The target is HesB, an iron-sulfur cluster assembly protein, and the binder is a nanobody.

Target sequence: MLTLTENASTIIKTITGSGEESETSGLRISSETSDSPDLSVAAAGGPEPSDQVIEEGGARVFLEENAAVTLDDKVLDAQVDSSGAVQFTLIQQAS

Starting nanobody: EVKLVESGGGLVQPGGSLRLSCAASGFSARILSMAWYRQTPGKQRDLVADIDDDGRTYYGDSVKGRFTISRDNTKNTVYLQMNSLKPEDTAVYYCTAWYMIREHEGTLVYSWGQGTQVTVSS

Modelled complex:
Amino acid sequence: MLTLTENASTIIKTITGSGEESETSGLRISSETSDSPDLSVAAAGGPEPSDQVIEEGGARVFLEENAAVTLDDKVLDAQVDSSGAVQFTLIQQAS
Amino acid sequence: EVKLVESGGGLVQPGGSLRLSCAASGFSARILSMAWYRQTPGKQRDLVADIDDDGRTYYGDSVKGRFTISRDNTKNTVYLQMNSLKPEDTAVYYCTAWYMIREHEGTLVYSWGQGTQVTVSS
């Protein structure tokens, strides 16, 4: 199952955890197929009925069924670059 | 490197309307989703509306039914139609985007624009 680094959890919580729905909102990741690297990412107020829900460090990530398969062996990391943008990377879990 | 440029802010009376635009430009990037956030001084930014690359939308409860987000995928531009504006809608509105850098497939980036002021006051 996808795991988050401490940096990723903090940044995702910052991006998605403000406002009126901060207790249920999160980052939703989806894919059209389970074997494609083409991912879609958006903020969401809550999960869809079939989403896998990952809660780590106060961050919520909602994985669409195909994305959950694609990301099952990954770690999501994040860093803020010098321009203030956030860069997320996927790292293979040790297995 | 995607650049986000907001426009369309201004002063409007309560009950009025404004349309915000945000253009995303970047030569080697695929835009996944775009959103509008707003911030009043001393507060955290609030999600106003989000639209993904399939056209799915999400709205914050305080703007639902009054604001409409839309997207022109051919121009990587997002719009926020704001109707029935209230004084509590006064804020700096920021465009945001999630995008993927083509040269570094698998690198996902989240960026903010500079913001545009919306003031609702009689």

The site on HesB includes the strand from Ser40 to Ala44, its flanking loops, a second strand from Gly84 to Leu90, and Ile15 on a helix. Both chains are numbered sequentially, without an antibody numbering scheme. All structures here are computer models, and every effect on binding is predicted from them rather than measured. Each mutant is built from, and compared with, the best design so far, called the incumbent.

## Mutant 1: Y110I

Q: The starting nanobody cannot be placed reliably on HesB, so its contacts are unknown. What does Y110I, in CDR3, do?

A: It is predicted to weaken binding. The pose stays uncertain, so contacts cannot explain why a branched aliphatic side chain fares worse than the ring.

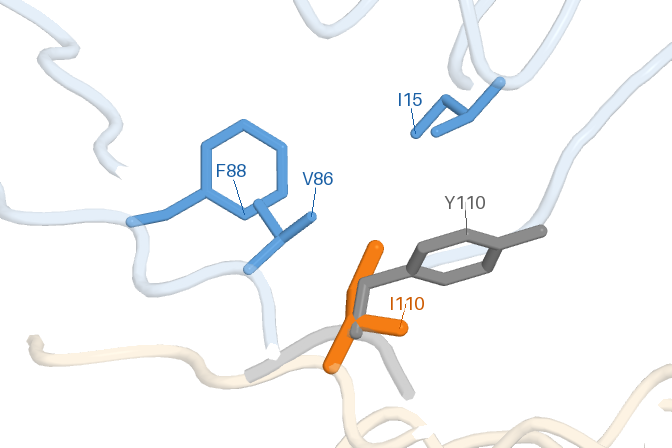
Y110I near target Ile15, Val86 and Phe88, with the old side chain gray, the new one orange and target residues blue. Throughout, dashed lines are the polar contacts of just the one model drawn; the text counts only contacts that most of the models share.

## Mutant 2: S33P

Q: Binder Ser33, in CDR1, has no known partners yet. How does S33P fare?

A: Predicted binding weakens, again without a dependable pose. Proline removes a backbone NH and restricts the chain, either of which could be responsible.

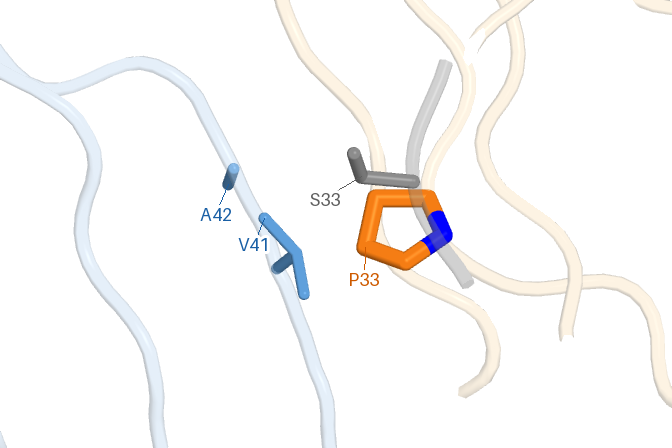
S33P beside target Val41 and Ala42.

## Mutant 3: Y58N, T107H

Q: Y58N replaces a CDR2 ring with an amide, and T107H puts an imidazole in CDR3. Neither original residue has assignable contacts. What follows?

A: The pair is predicted to weaken binding. No reliable interface emerges, and the two effects cannot be separated.

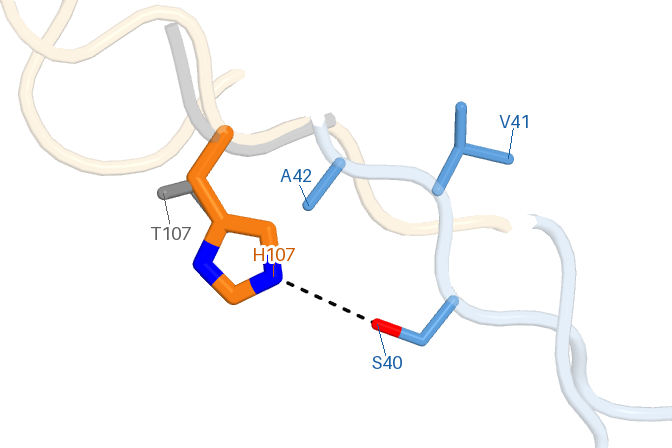
T107H near target Ser40, Val41 and Ala42, with the old binder laid onto the new pose.

## Mutant 4: D50G

Q: D50G removes an acidic CDR2 side chain whose partners are unknown. Does it matter?

A: Predicted binding is about the same, and the pose remains unresolved. The starting design is still the incumbent.

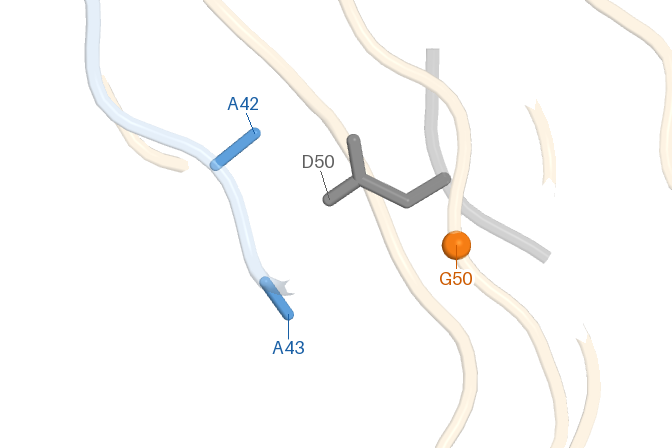
D50G beside target Ala42 and Ala43.

## Mutant 5: Y59F, L108T

Q: Y59F removes a hydroxyl in CDR2, while L108T makes a CDR3 residue smaller and more polar. With no contacts to go on, what would you expect?

A: Weaker binding is predicted. The nanobody still has no settled position, and either mutation could be the cause.

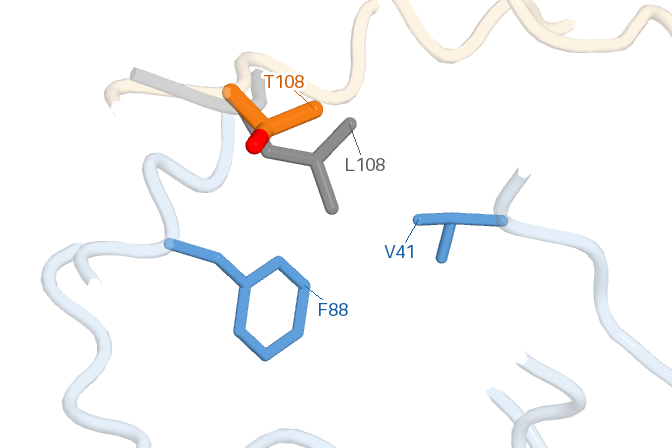
L108T near target Val41 and Phe88.

## Mutant 6: Y110F

Q: Binder Tyr110 still has no defined partners. What happens when Y110F removes its hydroxyl?

A: The mutation is predicted to strengthen binding greatly, and this mutant becomes the incumbent. A credible pose appears, in which Phe110 rests against target Ile15 and forms a backbone-to-backbone hydrogen bond with target Val86. Since isoleucine does worse than tyrosine, this nonpolar spot probably suits an aromatic ring without a polar tip.

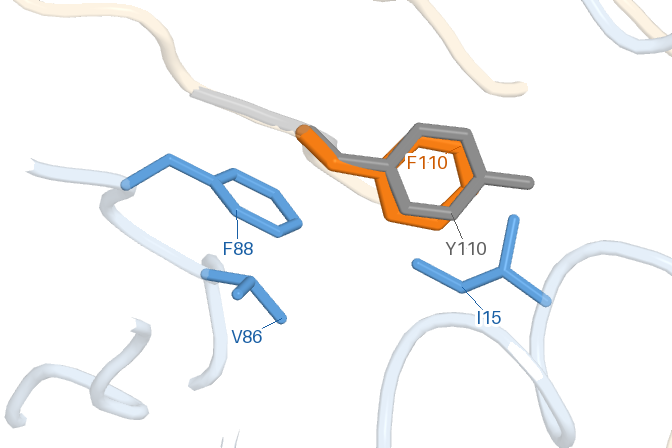
Y110F near target Ile15, Val86 and Phe88.

## Mutant 7: L32I, E105P

Q: Binder Leu32, in CDR1, lies against target Val41, while Glu105, in CDR3, makes no lasting contact. What do L32I and E105P do?

A: They leave predicted binding essentially unchanged and are not kept. Ile32 touches target Ser40 and Val41, Pro105 finds no partner, and binder Leu108 loses its packing against target Phe88. The gain and loss may offset each other.

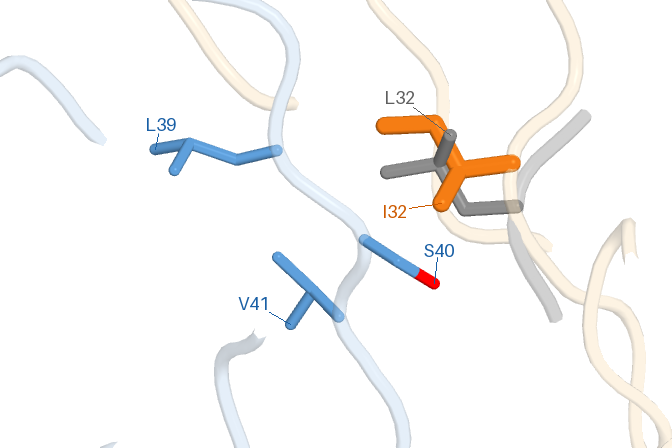
L32I beside target Leu39, Ser40 and Val41.

## Mutant 8: R30I, R56E, R102Y

Q: In CDR1, Arg30 packs against target Asp38, forms a salt bridge with it and hydrogen-bonds to the backbone of target Leu39. Arg56, in CDR2, sits near the like-charged target Arg28, and Arg102, in CDR3, has no steady partner. How do R30I, R56E and R102Y fare together?

A: They are predicted to weaken binding. None of the new residues holds a contact, and binder Asp50 stops packing against target Ala43. Losing the Arg30 interactions plausibly outweighs any relief of repulsion, though no mutation is isolated.

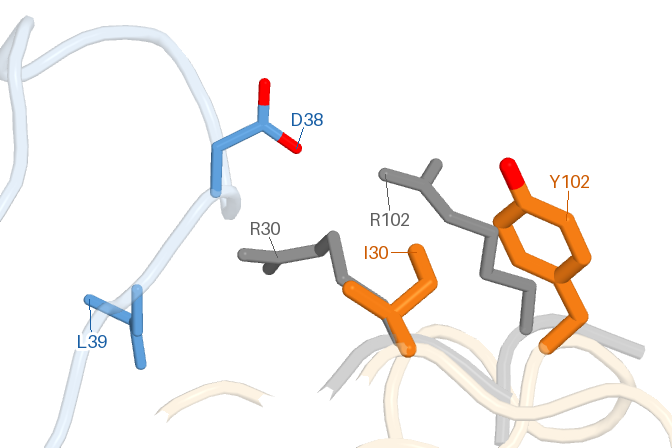
R30I and R102Y, with target Asp38 and Leu39.

## Mutant 9: D50S

Q: Binder Asp50 lies against target Ala42 and Ala43 and hydrogen-bonds to the Ala43 backbone. What is the effect of D50S?

A: Little changes in predicted binding, so the incumbent stays. Ser50 keeps the hydrogen bond but not the packing, and binder Leu32 loses contact with target Val41. Together with D50G, this suggests that the charge is dispensable.

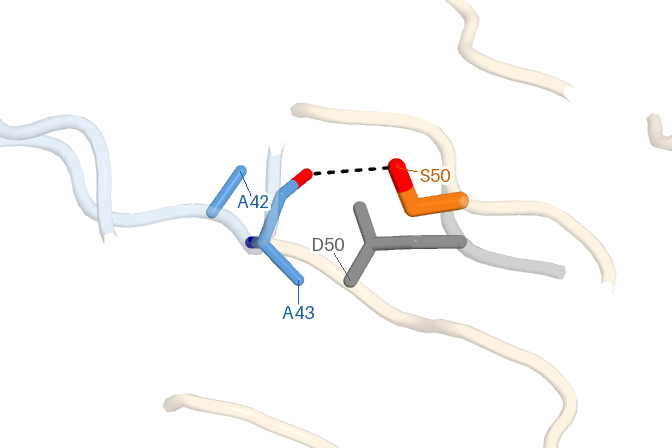
D50S beside target Ala42 and Ala43.

## Mutant 10: Y58F

Q: Binder Tyr58 rests on target Ala44 and Gly45. What does Y58F change?

A: Predicted binding holds level, and the mutation is set aside. Phe58 keeps both contacts and also touches target Glu21, so the hydroxyl appears to contribute little.

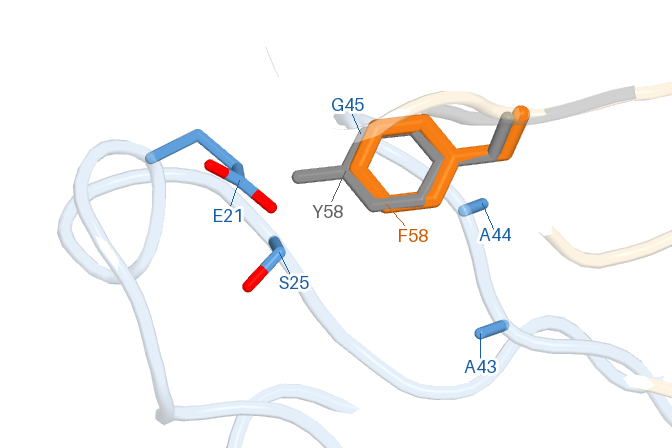
Y58F near target Glu21, Ala44 and Gly45.

## Mutant 11: G106N, V109I

Q: In CDR3, Gly106 has no regular partner, and Val109 only grazes target Ala85, Val86 and Gln87. What comes of G106N with V109I?

A: No real change in binding is predicted, and the incumbent stands. Asn106 makes a backbone-to-backbone hydrogen bond with target Leu90, and Ile109 packs against target Gln87, while binder Asp61 loses contact with target Glu21. New contacts need not bring a net gain.

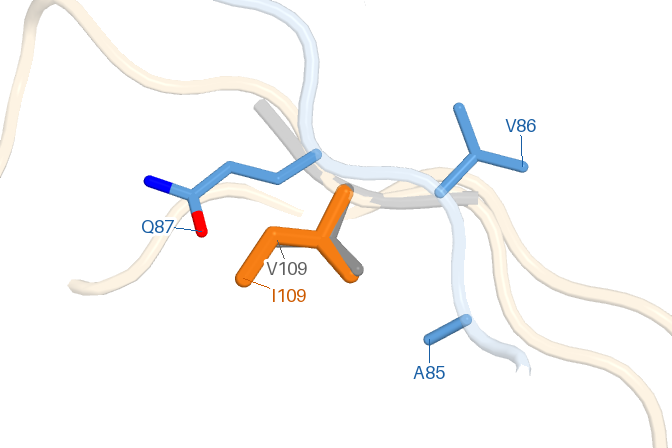
V109I beside target Ala85, Val86 and Gln87.

## Mutant 12: R30A, D50L, L108Y

Q: Binder Arg30 engages target Asp38 and Leu39, and binder Asp50 meets target Ala42 and Ala43. Binder Leu108 packs against target Val41 and Phe88 and shares a backbone hydrogen bond with the latter. What do R30A, D50L and L108Y do?

A: They are predicted to weaken binding severely, and the nanobody can no longer be placed reliably. Alanine cannot form the salt bridge, leucine has no hydrogen-bonding side chain, and tyrosine brings a hydroxyl to a nonpolar patch. Any of these could contribute.

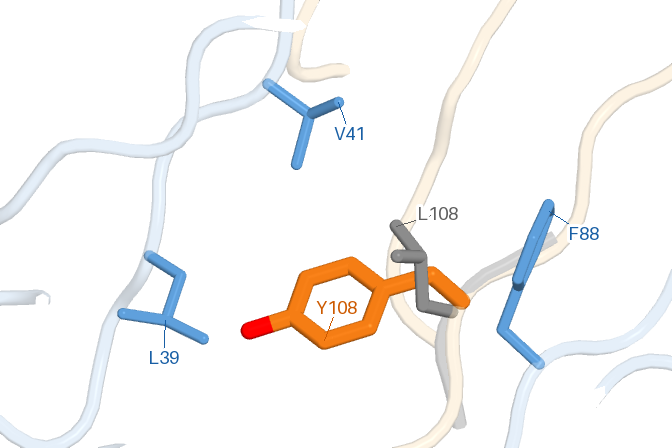
L108Y near target Leu39, Val41 and Phe88, with the mutant laid onto the earlier design's pose.

## Mutant 13: R56M, L108F

Q: Binder Arg56 is close to target Arg28, and binder Leu108 sits on target Val41 and Phe88. How does R56M with L108F compare?

A: Stronger binding is predicted, making this the new incumbent. Met56 has no steady contact. Phe108 keeps the leucine's interactions and also reaches target Leu76, and binder Gly106 gains a backbone hydrogen bond with target Leu90. Binder Asp50 and Asp61 let go of target Ala43 and Glu21, respectively. The ring may fill the hydrophobic patch better, but this pair alone cannot separate that from removing the charge.

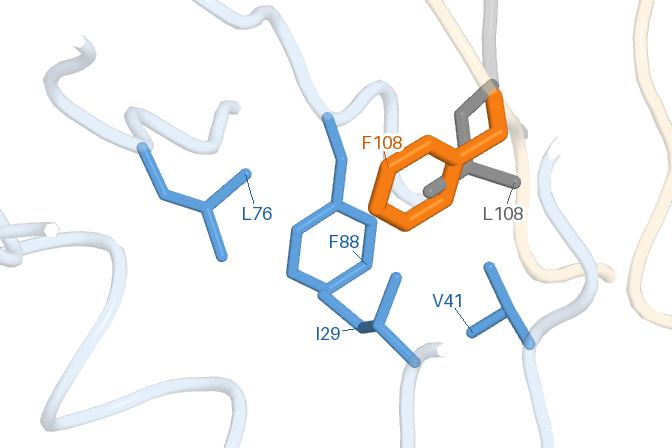
L108F among target Ile29, Val41, Leu76 and Phe88.

## Mutant 14: F108L

Q: Binder Phe108 touches target Val41, Leu76 and Phe88. What happens if F108L restores leucine while Met56 remains?

A: The reversal is predicted to weaken binding, so Phe108 stays. Leu108 keeps the other contacts but misses target Leu76, and the bond from binder Gly106 to target Leu90 disappears. This isolates a benefit of phenylalanine, which probably fills more space and steadies the neighboring backbone.

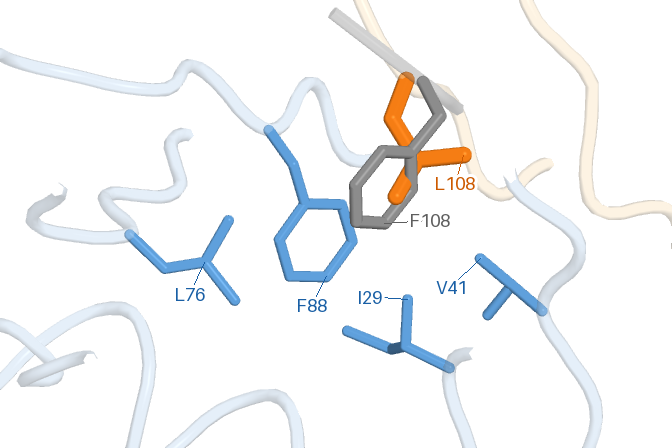
F108L among target Ile29, Val41, Leu76 and Phe88.

## Mutant 15: M56R, Y58F, V109I

Q: In this incumbent, Met56 and Tyr58 have no stable contacts, and Val109 packs against target Gln87. What do M56R, Y58F and V109I do together?

A: The combination is predicted to strengthen binding and becomes the incumbent. Phe58 lies on target Ala44 and Gly45, and both Ile109 and binder Thr107 pack against target Gln87. Arg56 is again near target Arg28, so that like charge is tolerated. Better packing may explain the gain, but Y58F and V109I each appear in earlier neutral mutants, and no single mutation can take the credit.

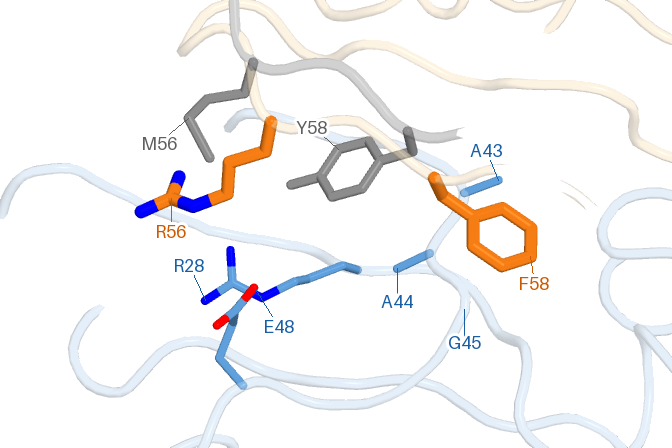
Y58F and M56R near target Arg28, Ala44 and Gly45.

## Mutant 16: S28G, F108L

Q: Binder Ser28, in CDR1, has no consistent partner, while binder Phe108 now touches target Val41, Leu76, Phe88 and Leu90. What results from S28G with F108L?

A: Predicted binding weakens, and neither is kept. Gly28 remains unengaged, and Leu108 reaches neither target Leu76 nor Leu90. Binder Gly106 loses its hydrogen bond, and binder Ile109 its packing against target Gln87. Given mutant 14, F108L is the likelier cause.

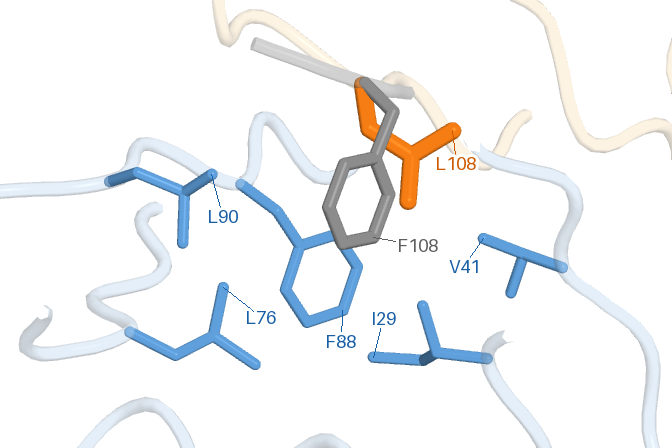
F108L with target Val41, Leu76, Phe88 and Leu90.

## Mutant 17: L32I, G106N, F108L

Q: Binder Leu32 contacts target Ser40 and Val41, binder Gly106 bonds to the backbone of target Leu90, and binder Phe108 occupies its hydrophobic patch. How do L32I, G106N and F108L fare?

A: These mutations are predicted to weaken binding. Ile32 keeps the same partners, but Asn106 only brushes target Phe88, Leu108 misses target Leu76 and Leu90, and binder Thr107 leaves target Gln87. Loss of the ring is again the probable reason, although the other mutations may contribute.

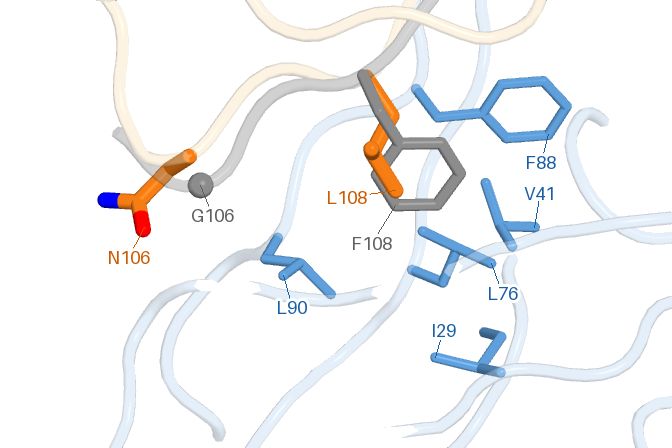
F108L and G106N with target Val41, Leu76, Phe88 and Leu90.

## The final design

Mutant 15 is the best overall, carrying Y58F, L108F, V109I and Y110F. It is predicted to bind far more strongly than the starting nanobody, with moderate confidence in the modelled interface.

Final sequence: EVKLVESGGGLVQPGGSLRLSCAASGFSARILSMAWYRQTPGKQRDLVADIDDDGRTFYGDSVKGRFTISRDNTKNTVYLQMNSLKPEDTAVYYCTAWYMIREHEGTFIFSWGQGTQVTVSS

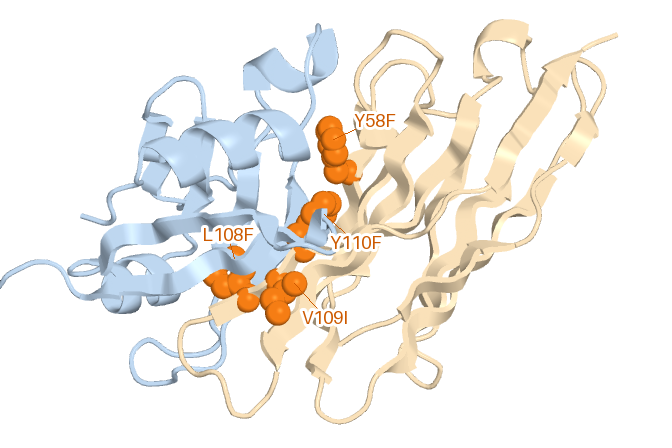
The final complex, with HesB pale blue, the nanobody pale orange and side chains that differ from the start as orange spheres.

## What HesB wants from a binder

The predictions favor a CDR3 that runs along the target strand, with backbone hydrogen bonds from binder positions 106, 108 and 110 to target Leu90, Phe88 and Val86, respectively. The best-supported side chains are two phenylalanines: binder Phe110 against target Ile15 and Val86, and binder Phe108 against target Val41, Leu76, Phe88 and Leu90. Binder Trp98 and framework Tyr37 also meet target Ile15, but neither is tested.

Along the other strand and its loops, the models favor keeping binder Arg30 opposite target Asp38, an aliphatic residue at 32 against target Val41, and binder Ser33 bonded to that valine's backbone. A small residue or aspartate serves at binder position 50, and an aromatic ring at 58 covers target Ala44 and Gly45.

The predictions argue against tyrosine or isoleucine at binder position 110, leucine at 108 and proline at 33. Removing Arg30 or placing threonine or tyrosine at 108 also looks unfavorable, though that evidence comes only from combined mutations.